# Fitting a nanobody to the strands of a HicA toxin

How do you cover a greasy patch that has charges around its rim? That is the problem posed by this site on a type II toxin-antitoxin HicA family toxin from a Deltaproteobacteria bacterium. Its strands display leucines, isoleucines and a tyrosine beside arginine and lysine, with a glutamate in a nearby loop. Nothing here has been measured: every structure and every outcome is computed.

Here is the target: MCVQRASGNQWKEAVRAFEKAGFRILRRKGSHCLLYKEGGALLIIPVHCAELKIGLLKKEIKKAGLTVEQFKKLL

And here is the starting nanobody: EVQLVESGGGLVQPGGSLRLSCAASGSIDVIIRYAWYRQAPGKGRELVAGIDRFGSIKYADSVKGRFTISRDNAKNTLYLQMNSLRPEDTAVYYCAFWIFSFATLSSGLYWGQGTLVTVSS

The two are predicted to dock like this:
């Protein structure tokens, strides 16, 4: 259910998974990375978290049109 | 505050051409998509053409091959070249920008005032 990582790079791994799903980085500014897919939603990923909170990650996965299981396969 | 101003509308004969411009001013963070919409009398507003930040373009089927959307990022300006105009293209044309703000962590849709295009003999 929850994606747990020991490293301080959880947000980078999430961004990479969303990129595999067709999202592209529009801009990174301060503590946030903005992702966009043509015809899709905007995703806002915090970039300073050692661990992404599960509720935030699930919300962004849902906005991306993915199930948690689909997202896990892209990690 | 973001403001969008259209220009270039007018009266033209069937088969003629017009070029619409939309200039954006104000504090602009990230423009995600640029679009032209139109609204004919008694009808709803419809997408004519759109282009996103990465250059992906969409056209309504009714204008493909006749209209060309383009932009000048340095000037925050959107264009619509309209060729082979038909009476059914008569409408008020609106530009719309979808803009994201890091200050609010939110996006919104901004509209111009509209410019009238009339195609009639």
């Amino acid at each position: 259910m929850c994606v747990q990582r020991a490293s301080g790079n959880q947000w980078k791994e999430a961004v990479r998974a969303f990129e595999k799903a067709g999202f592209r980085i529009l801009r990174r500014k301060g503590s946030h990375c903005l992702l966009y897919k043509e015809g899709g939603a905007l995703l806002i990923i915090p970039v300073h978290c050692a661990e992404l909170k599960i509720g935030l990650l699930k919300k962004e996965i849902k906005k991306a049109g993915l199930t948690v299981e689909q997202f896990k396969k892209l990690l | 505050e973001v403001q969008l101003v259209e220009s270039g509308g007018g009266l033209v004969q069937p088969g003629g051409s017009l070029r619409l411009s939309c200039a954006a001013s104000g504090s602009i963070d990230v423009i995600i998509r640029y679009a032209w919409y139109r609204q004919a009398p008694g009808k709803g507003r419809e997408l004519v053409a759109g282009i996103d930040r990465f250059g992906s373009i969409k056209y309504a089927d009714s204008v493909k091959g006749r209209f060309t959307i383009s932009r000048d990022n340095a000037k925050n300006t959107l264009y619509l070249q309209m060729n082979s105009l038909r009476p059914e293209d008569t409408a008020v044309y609106y530009c719309a920008f979808w803009i994201f703000s890091f200050a609010t962590l939110s996006s919104g849709l901004y509209w111009g005032q509209g410019t009238l295009v009339t195609v009639s003999s």

Numbering runs sequentially along each chain, without an antibody scheme. At the outset, the binder's CDR1 loop reaches from target Lys29 to Leu42, CDR2 lies around target Leu26 and Tyr36, and CDR3 covers target Leu34 and its neighbours. Each step modifies the best design so far, which we call the reference.

## 1. Positions 33, 52, 53 and 54

We begin with Arg33→Tyr + Asp52→Tyr + Arg53→Ser + Phe54→Pro, and the ranking is essentially unchanged. Tyr33 gives up the arginine's contact with target Tyr36, and the new CDR2 residues only graze the surface. Binder Asp29 also loses its backbone hydrogen bond to target Arg27. Removing Arg53's positive charge from beside that arginine may offset these losses. We keep the starting design.

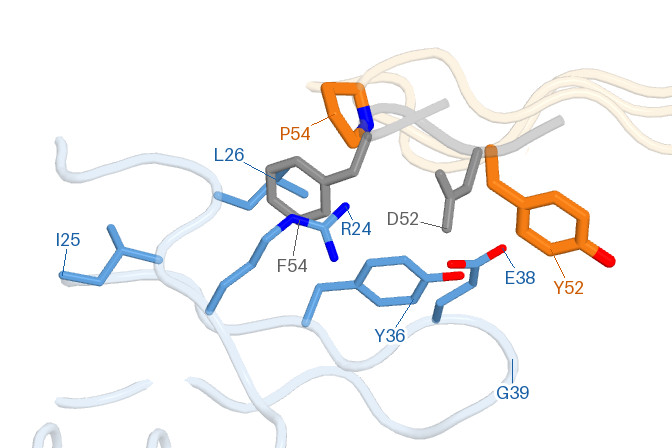
Phe54→Pro and Asp52→Tyr near target Arg24, Leu26 and Tyr36, with old side chains gray, new ones orange and target residues blue. In every panel, a dashed line is a polar contact in that particular model; only those that persist from model to model count as bonds in the text.

## 2. Positions 52 and 53

With Asp52→Tyr + Arg53→His, the modelled interface improves. Tyr52 rests against target Tyr36, as the aspartate did, and extends to Glu38. His53 keeps the contact with target Leu26 without placing a full positive charge near Arg27. Broader coverage and less repulsion are both plausible causes. This pair enters the reference.

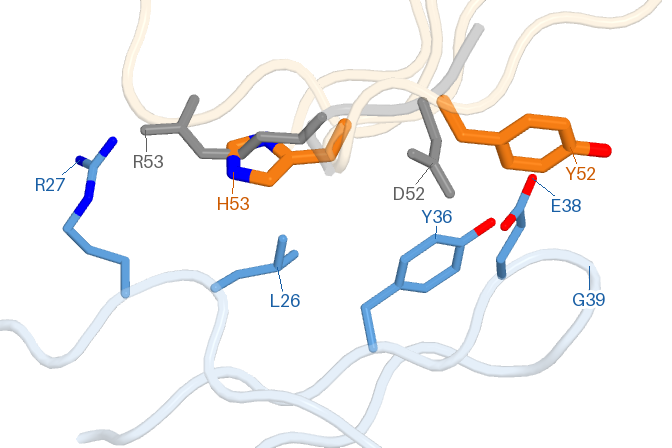
Asp52→Tyr and Arg53→His beside target Leu26, Arg27, Tyr36 and Glu38.

## 3. Positions 52 and 100

Tyr52→Lys + Phe100→Leu gives a large predicted loss, and the binder can no longer be placed reliably. In the reference, Tyr52 lies against target Tyr36 and Glu38, while Phe100 covers target Leu34, Leu42 and Ile44. Leucine is hydrophobic too, but may be too small for that patch, and lysine offers no ring to Tyr36. Both are discarded.

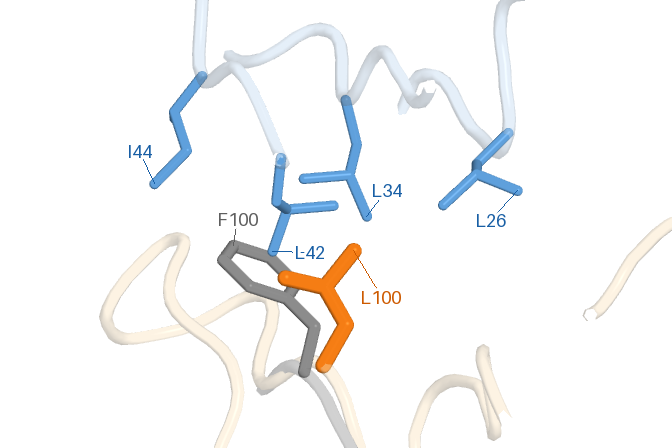
Phe100→Leu, laid onto the earlier design's pose, by target Leu34, Leu42 and Ile44.

## 4. Positions 30 and 105

After Val30→Leu + Leu105→Pro, the design ranks far lower, with no dependable binding geometry. Val30 had been nestled against target Leu26, Arg27 and Leu34, and Leu105 against target His32. A longer side chain might crowd the first site, or proline might bend CDR3 away from the second. The reference stands.

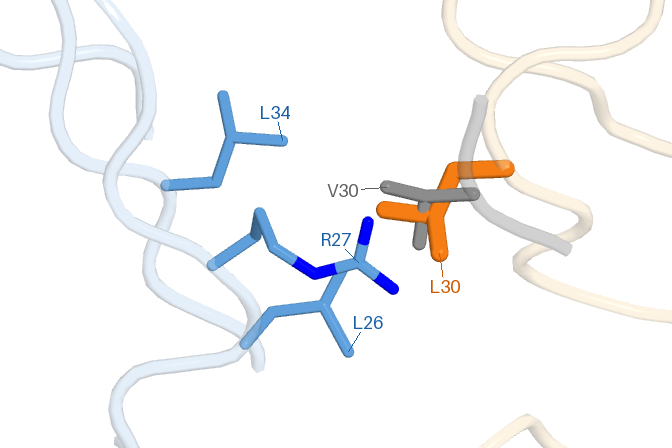
Val30→Leu next to target Leu26, Arg27 and Leu34.

## 5. Positions 100, 102, 105 and 107

Phe100→Pro + Phe102→Tyr + Leu105→Tyr + Ser107→Leu is predicted to diminish binding. There are new contacts: Tyr105 hydrogen-bonds to target His32 and makes a backbone hydrogen bond with Lys63, while Leu107 settles on target Leu42. But Pro100 lets go of target Leu34 and Ile44, Tyr102 leaves target Arg27 and Lys29, and binder Tyr52 and Trp98 come off target Tyr36. Gains at the edge apparently fail to pay for a loosened centre, so we leave this set behind.

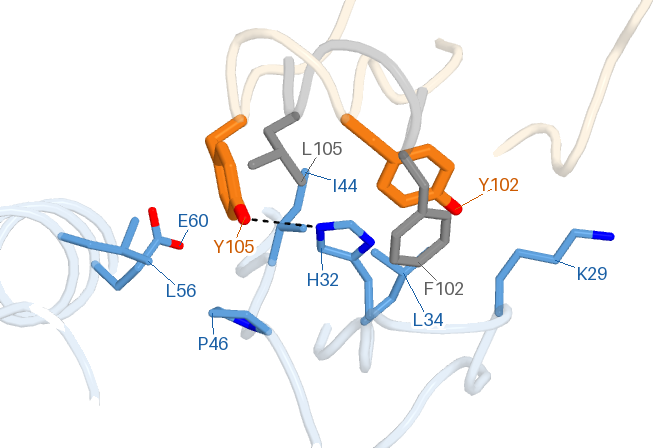
Leu105→Tyr and Phe102→Tyr near target His32, Leu34 and Ile44, with the old binder laid onto the new pose.

## 6. Positions 54 and 107

For Phe54→Tyr + Ser107→Asn, predicted affinity is much lower, and the complex becomes uncertain. Phe54 normally sits among target Arg24, Leu26 and Tyr36, whereas Ser107 only brushes target Leu42. An added hydroxyl could be awkward to accommodate in the phenylalanine's niche, though we cannot clear the asparagine of blame. Neither is kept.

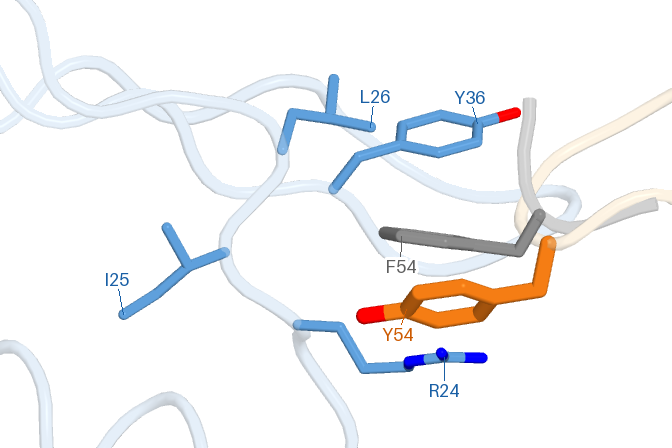
Phe54→Tyr, laid onto the earlier design's pose, among target Arg24, Leu26 and Tyr36.

## 7. Positions 52 and 54

Under Tyr52→Arg + Phe54→Gln, the modelled interface deteriorates sharply, leaving no trustworthy pose. Both of the original rings touched target Tyr36, and both give way to flexible, polar side chains. You might expect Arg52 to pair with target Glu38, but any such attraction seems insufficient to replace the aromatic surface. We return to the reference.

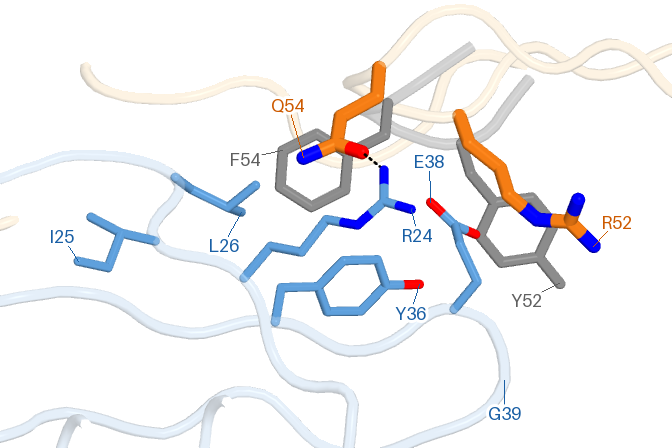
Phe54→Gln and Tyr52→Arg around target Arg24, Leu26, Tyr36 and Glu38.

## 8. Positions 32 and 54

Ile32→Leu + Phe54→Gly ranks far below the reference, and its docking is unresolved. Leucine moves the branch point of a side chain that lay against target Tyr36 and Leu42. Glycine removes the ring from beside target Arg24, Leu26 and Tyr36, and makes the loop more flexible. That looks like the greater disturbance, but the two are not tested apart, and both are dropped.

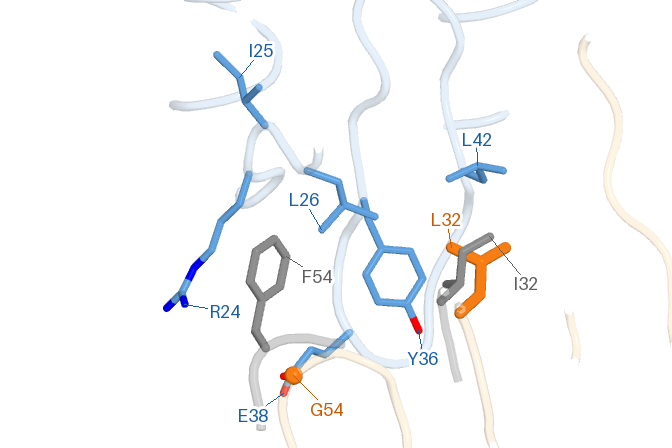
Phe54→Gly and Ile32→Leu by target Arg24, Leu26, Tyr36 and Leu42.

## 9. Positions 33 and 53

Arg33→Glu + His53→Tyr is predicted to boost binding. Arg33 had no stable partner in the reference, whereas Glu33 lies against target Tyr36 and hydrogen-bonds to it; a carboxylate is a good acceptor for a phenolic hydroxyl. Tyr53 keeps target Leu26 and adds Tyr36, and binder Ile32 now reaches Leu26 too.

There is a price: binder Asp29 loses its backbone hydrogen bond to target Arg27, and Val30 slips off Arg27 and Leu34. The closer fit around Tyr36 seems to outweigh it, and this design becomes the reference.

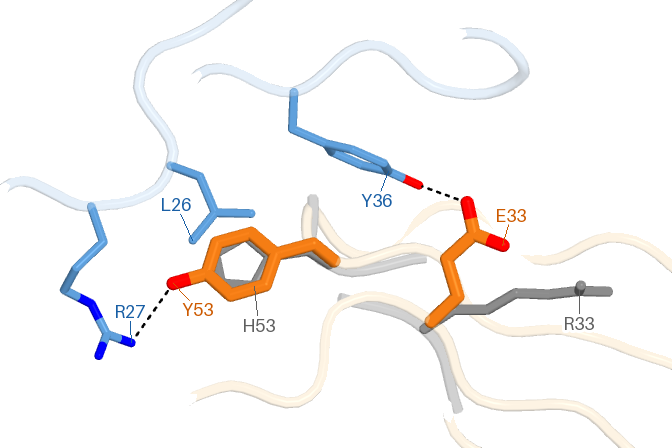
His53→Tyr and Arg33→Glu alongside target Leu26, Arg27 and Tyr36.

## 10. Positions 54 and 102

A steep predicted loss follows Phe54→Asp + Phe102→Gln, with no credible placement of the binder. Phe54 had covered target Arg24, Leu26 and Tyr36, and Phe102 target Arg27, Lys29 and Leu34. Those basic residues might seem to invite polar partners, but their long carbon stems also provide surface for a ring to lie on. Both phenylalanines stay.

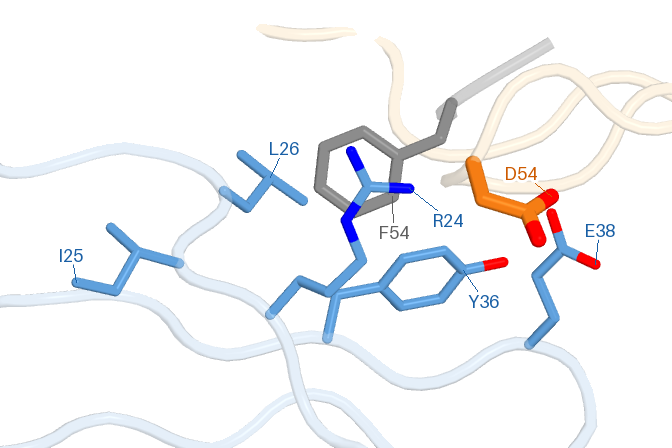
Phe54→Asp, laid onto the earlier design's pose, near target Arg24, Leu26 and Tyr36.

## 11. Positions 53 and 105

Tyr53→Asp + Leu105→Asp greatly lowers predicted affinity, and no convincing complex emerges. Tyr53 had rested on target Leu26 and Tyr36, and Leu105 on target His32. Short carboxylates cover little surface and are costly to pull out of water, which may explain the result even on a target rich in basic residues. The reference is unchanged.

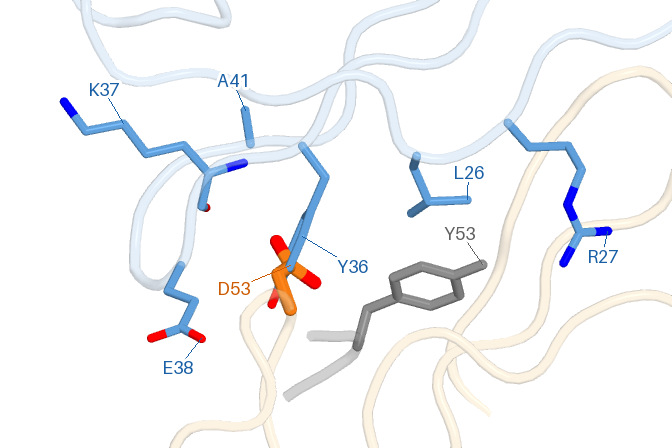
Tyr53→Asp, laid onto the earlier design's pose, beside target Leu26, Arg27 and Tyr36.

## 12. Positions 32, 52, 98 and 101

With Ile32→Val + Tyr52→Asp + Trp98→Arg + Ser101→Asp, we see a predicted gain. The smaller Val32 still touches target Leu26, Tyr36 and Leu42. Tyr52 had by now retained only target Glu38, and the restored aspartate hydrogen-bonds to Tyr36 instead. Arg98 keeps the tryptophan's contact with target Leu42 and adds a hydrogen bond to the backbone of Gly40. Position 101 has no lasting contact before or after.

Elsewhere, binder Phe102 gains target His32 and binder Leu105 gains target Ile44, although Tyr53 leaves Tyr36. The new hydrogen bonds are an attractive explanation, but no substitution is isolated. All four pass into the reference. Notice that the preferred residue at 52 seems to depend on its neighbours.

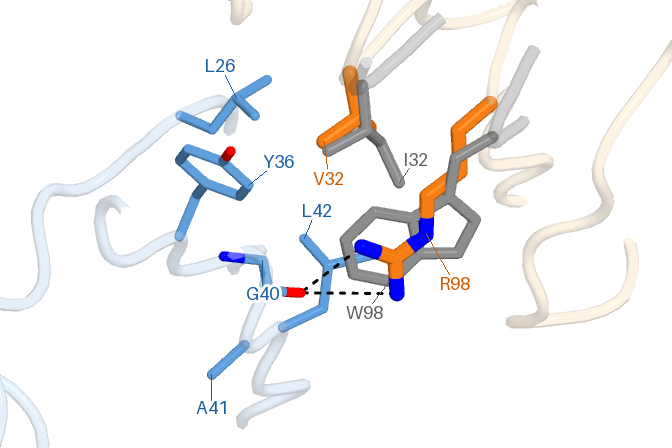
Ile32→Val and Trp98→Arg by target Leu26, Tyr36, Gly40 and Leu42.

## 13. Positions 29, 52, 53 and 102

The variant Asp29→Gly + Asp52→Phe + Tyr53→His + Phe102→Trp ranks much lower. Glycine abolishes the salt bridge to target Lys29. Phe52 spreads over target Tyr36, Glu38 and Gly39 but cannot hydrogen-bond to the tyrosine. His53 touches target Leu26 and Tyr36, while Trp102 loses target His32. Binder Arg98 and Leu105 also leave target Leu42 and Ile44, respectively. Larger rings appear a poor exchange for matched polar pairs, and we keep none of this.

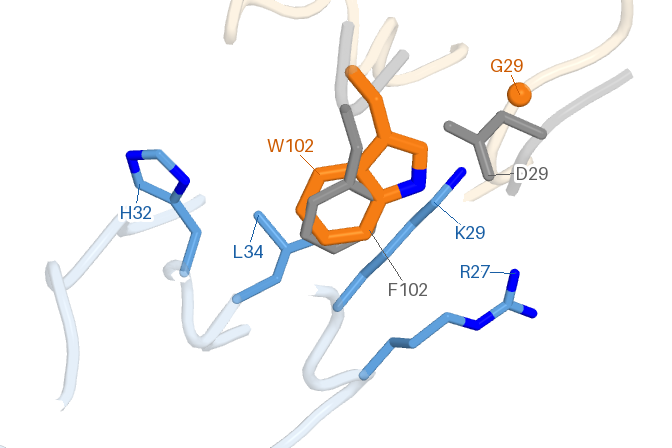
Phe102→Trp and Asp29→Gly near target Arg27, Lys29, His32 and Leu34.

## 14. Positions 32, 33, 56 and 98

Val32→Tyr + Glu33→Trp + Ser56→Glu + Arg98→Met makes the modelled interface deteriorate badly. Tyr32 loses target Leu26, and Trp33 merely skims Tyr36, where glutamate had made a hydrogen bond. Glu56 replaces a hydrogen bond to target Glu38 with a like charge, and Met98 holds neither target Gly40 nor Leu42. Binder Asp29's salt bridge and Asp52's hydrogen bond go as well. With so much of the polar network gone, the loss is understandable, and the reference holds.

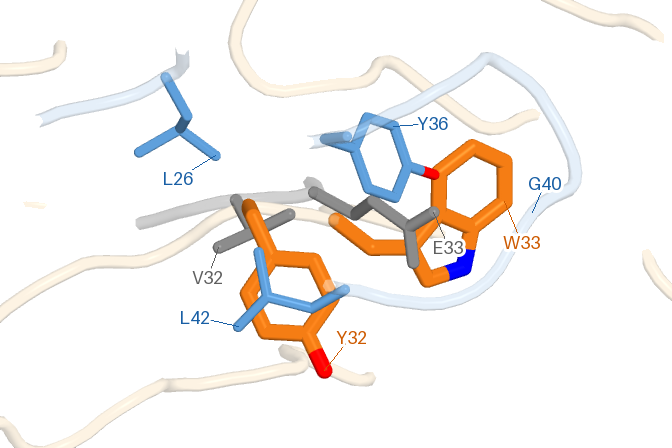
Val32→Tyr and Glu33→Trp against target Leu26, Tyr36 and Leu42.

## 15. Positions 29 and 54

Predicted affinity falls a long way with Asp29→Lys + Phe54→Leu, and the binder's position is left in doubt. The charge reversal would turn the salt bridge with target Lys29 into a repulsion. Leucine stays hydrophobic but lacks the flat face that phenylalanine offers to target Arg24, Leu26 and Tyr36. Either could matter, and neither is adopted.

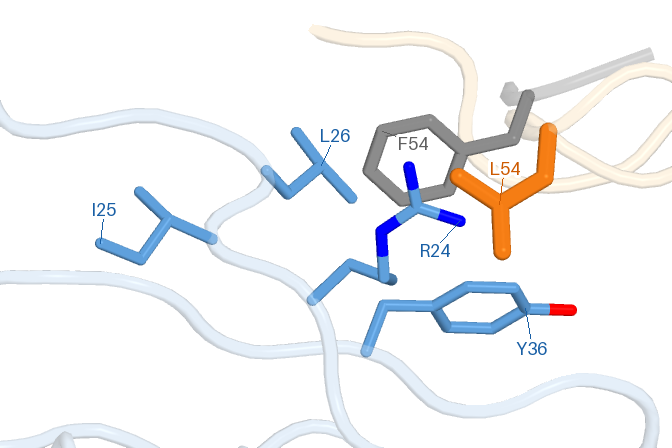
Phe54→Leu amid target Arg24, Ile25, Leu26 and Tyr36.

## 16. Positions 33 and 56

Glu33→Leu + Ser56→Thr brings a predicted loss. Leu33 cannot accept the hydrogen bond from target Tyr36 and makes no persistent contact at all. Thr56 still touches target Glu38, but the serine's hydrogen bond is gone. Threonine has a hydroxyl too, so perhaps its methyl group turns it the wrong way. We retain glutamate and serine.

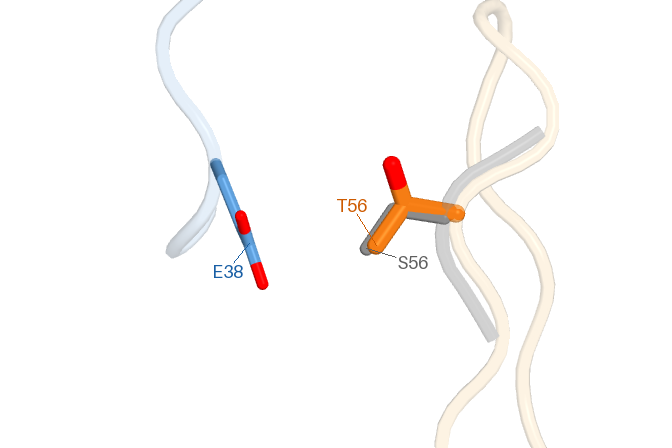
Ser56→Thr beside target Glu38.

## 17. Positions 30, 53, 54 and 98

Val30→Tyr + Tyr53→Met + Phe54→Leu + Arg98→Thr is predicted to diminish binding severely, and yields no reliable arrangement. Tyrosine adds bulk where valine met target Arg27, and both CDR2 rings over target Leu26 disappear. Threonine is probably too short to reach target Gly40 as arginine did. We cannot apportion the damage, and the reference stays.

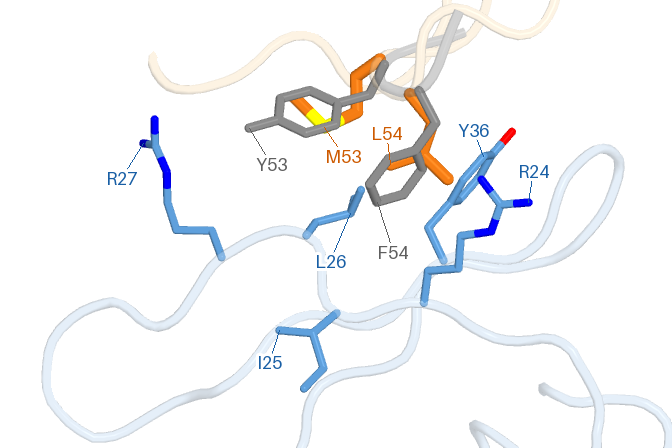
Phe54→Leu and Tyr53→Met near target Arg24, Leu26, Arg27 and Tyr36.

## The resulting design

The best design overall comes from step 12. It ranks far higher than the start, and its interface is predicted with confidence. It carries Ile32→Val + Arg33→Glu + Arg53→Tyr + Trp98→Arg + Ser101→Asp, with position 52 back at its original aspartate.

Its sequence is: EVQLVESGGGLVQPGGSLRLSCAASGSIDVIVEYAWYRQAPGKGRELVAGIDYFGSIKYADSVKGRFTISRDNAKNTLYLQMNSLRPEDTAVYYCAFRIFDFATLSSGLYWGQGTLVTVSS

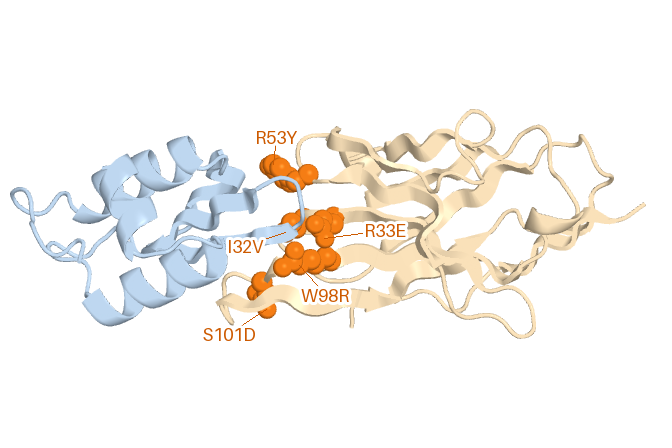
The whole final complex, with the target pale blue, the binder pale orange and side chains that differ from the start as orange spheres.

## What this target wants

The predictions favor a hydrophobic core held in place by specific polar partners. For the core, they favor binder phenylalanines at 54, over target Arg24, Leu26 and Tyr36; at 100, over Leu34 and Ile44; and at 102, over Arg27, Lys29, His32 and Leu34. Around these sit compact aliphatic residues at binder positions 30 and 32, tyrosine at 53 and leucine at 105.

Target Tyr36 is the hub, and the favored design offers it hydrogen bonds from carboxylates at binder positions 33 and 52. At the rim, binder Asp29 pairs with target Lys29, binder Ser56 with target Glu38, and binder Arg98 with the backbone of target Gly40.

The predictions argue against like charges facing target Arg27, Lys29 or Glu38, against trading hydrogen-bonding residues for hydrophobic bulk, and against shrinking the core rings or making them polar. These preferences are inferred from combined substitutions, and they have exceptions: replacing Phe54 accompanies a large predicted loss every time except in step 1, with proline. Above all, the predictions favor side chains whose shape and charge suit the particular target residue they face.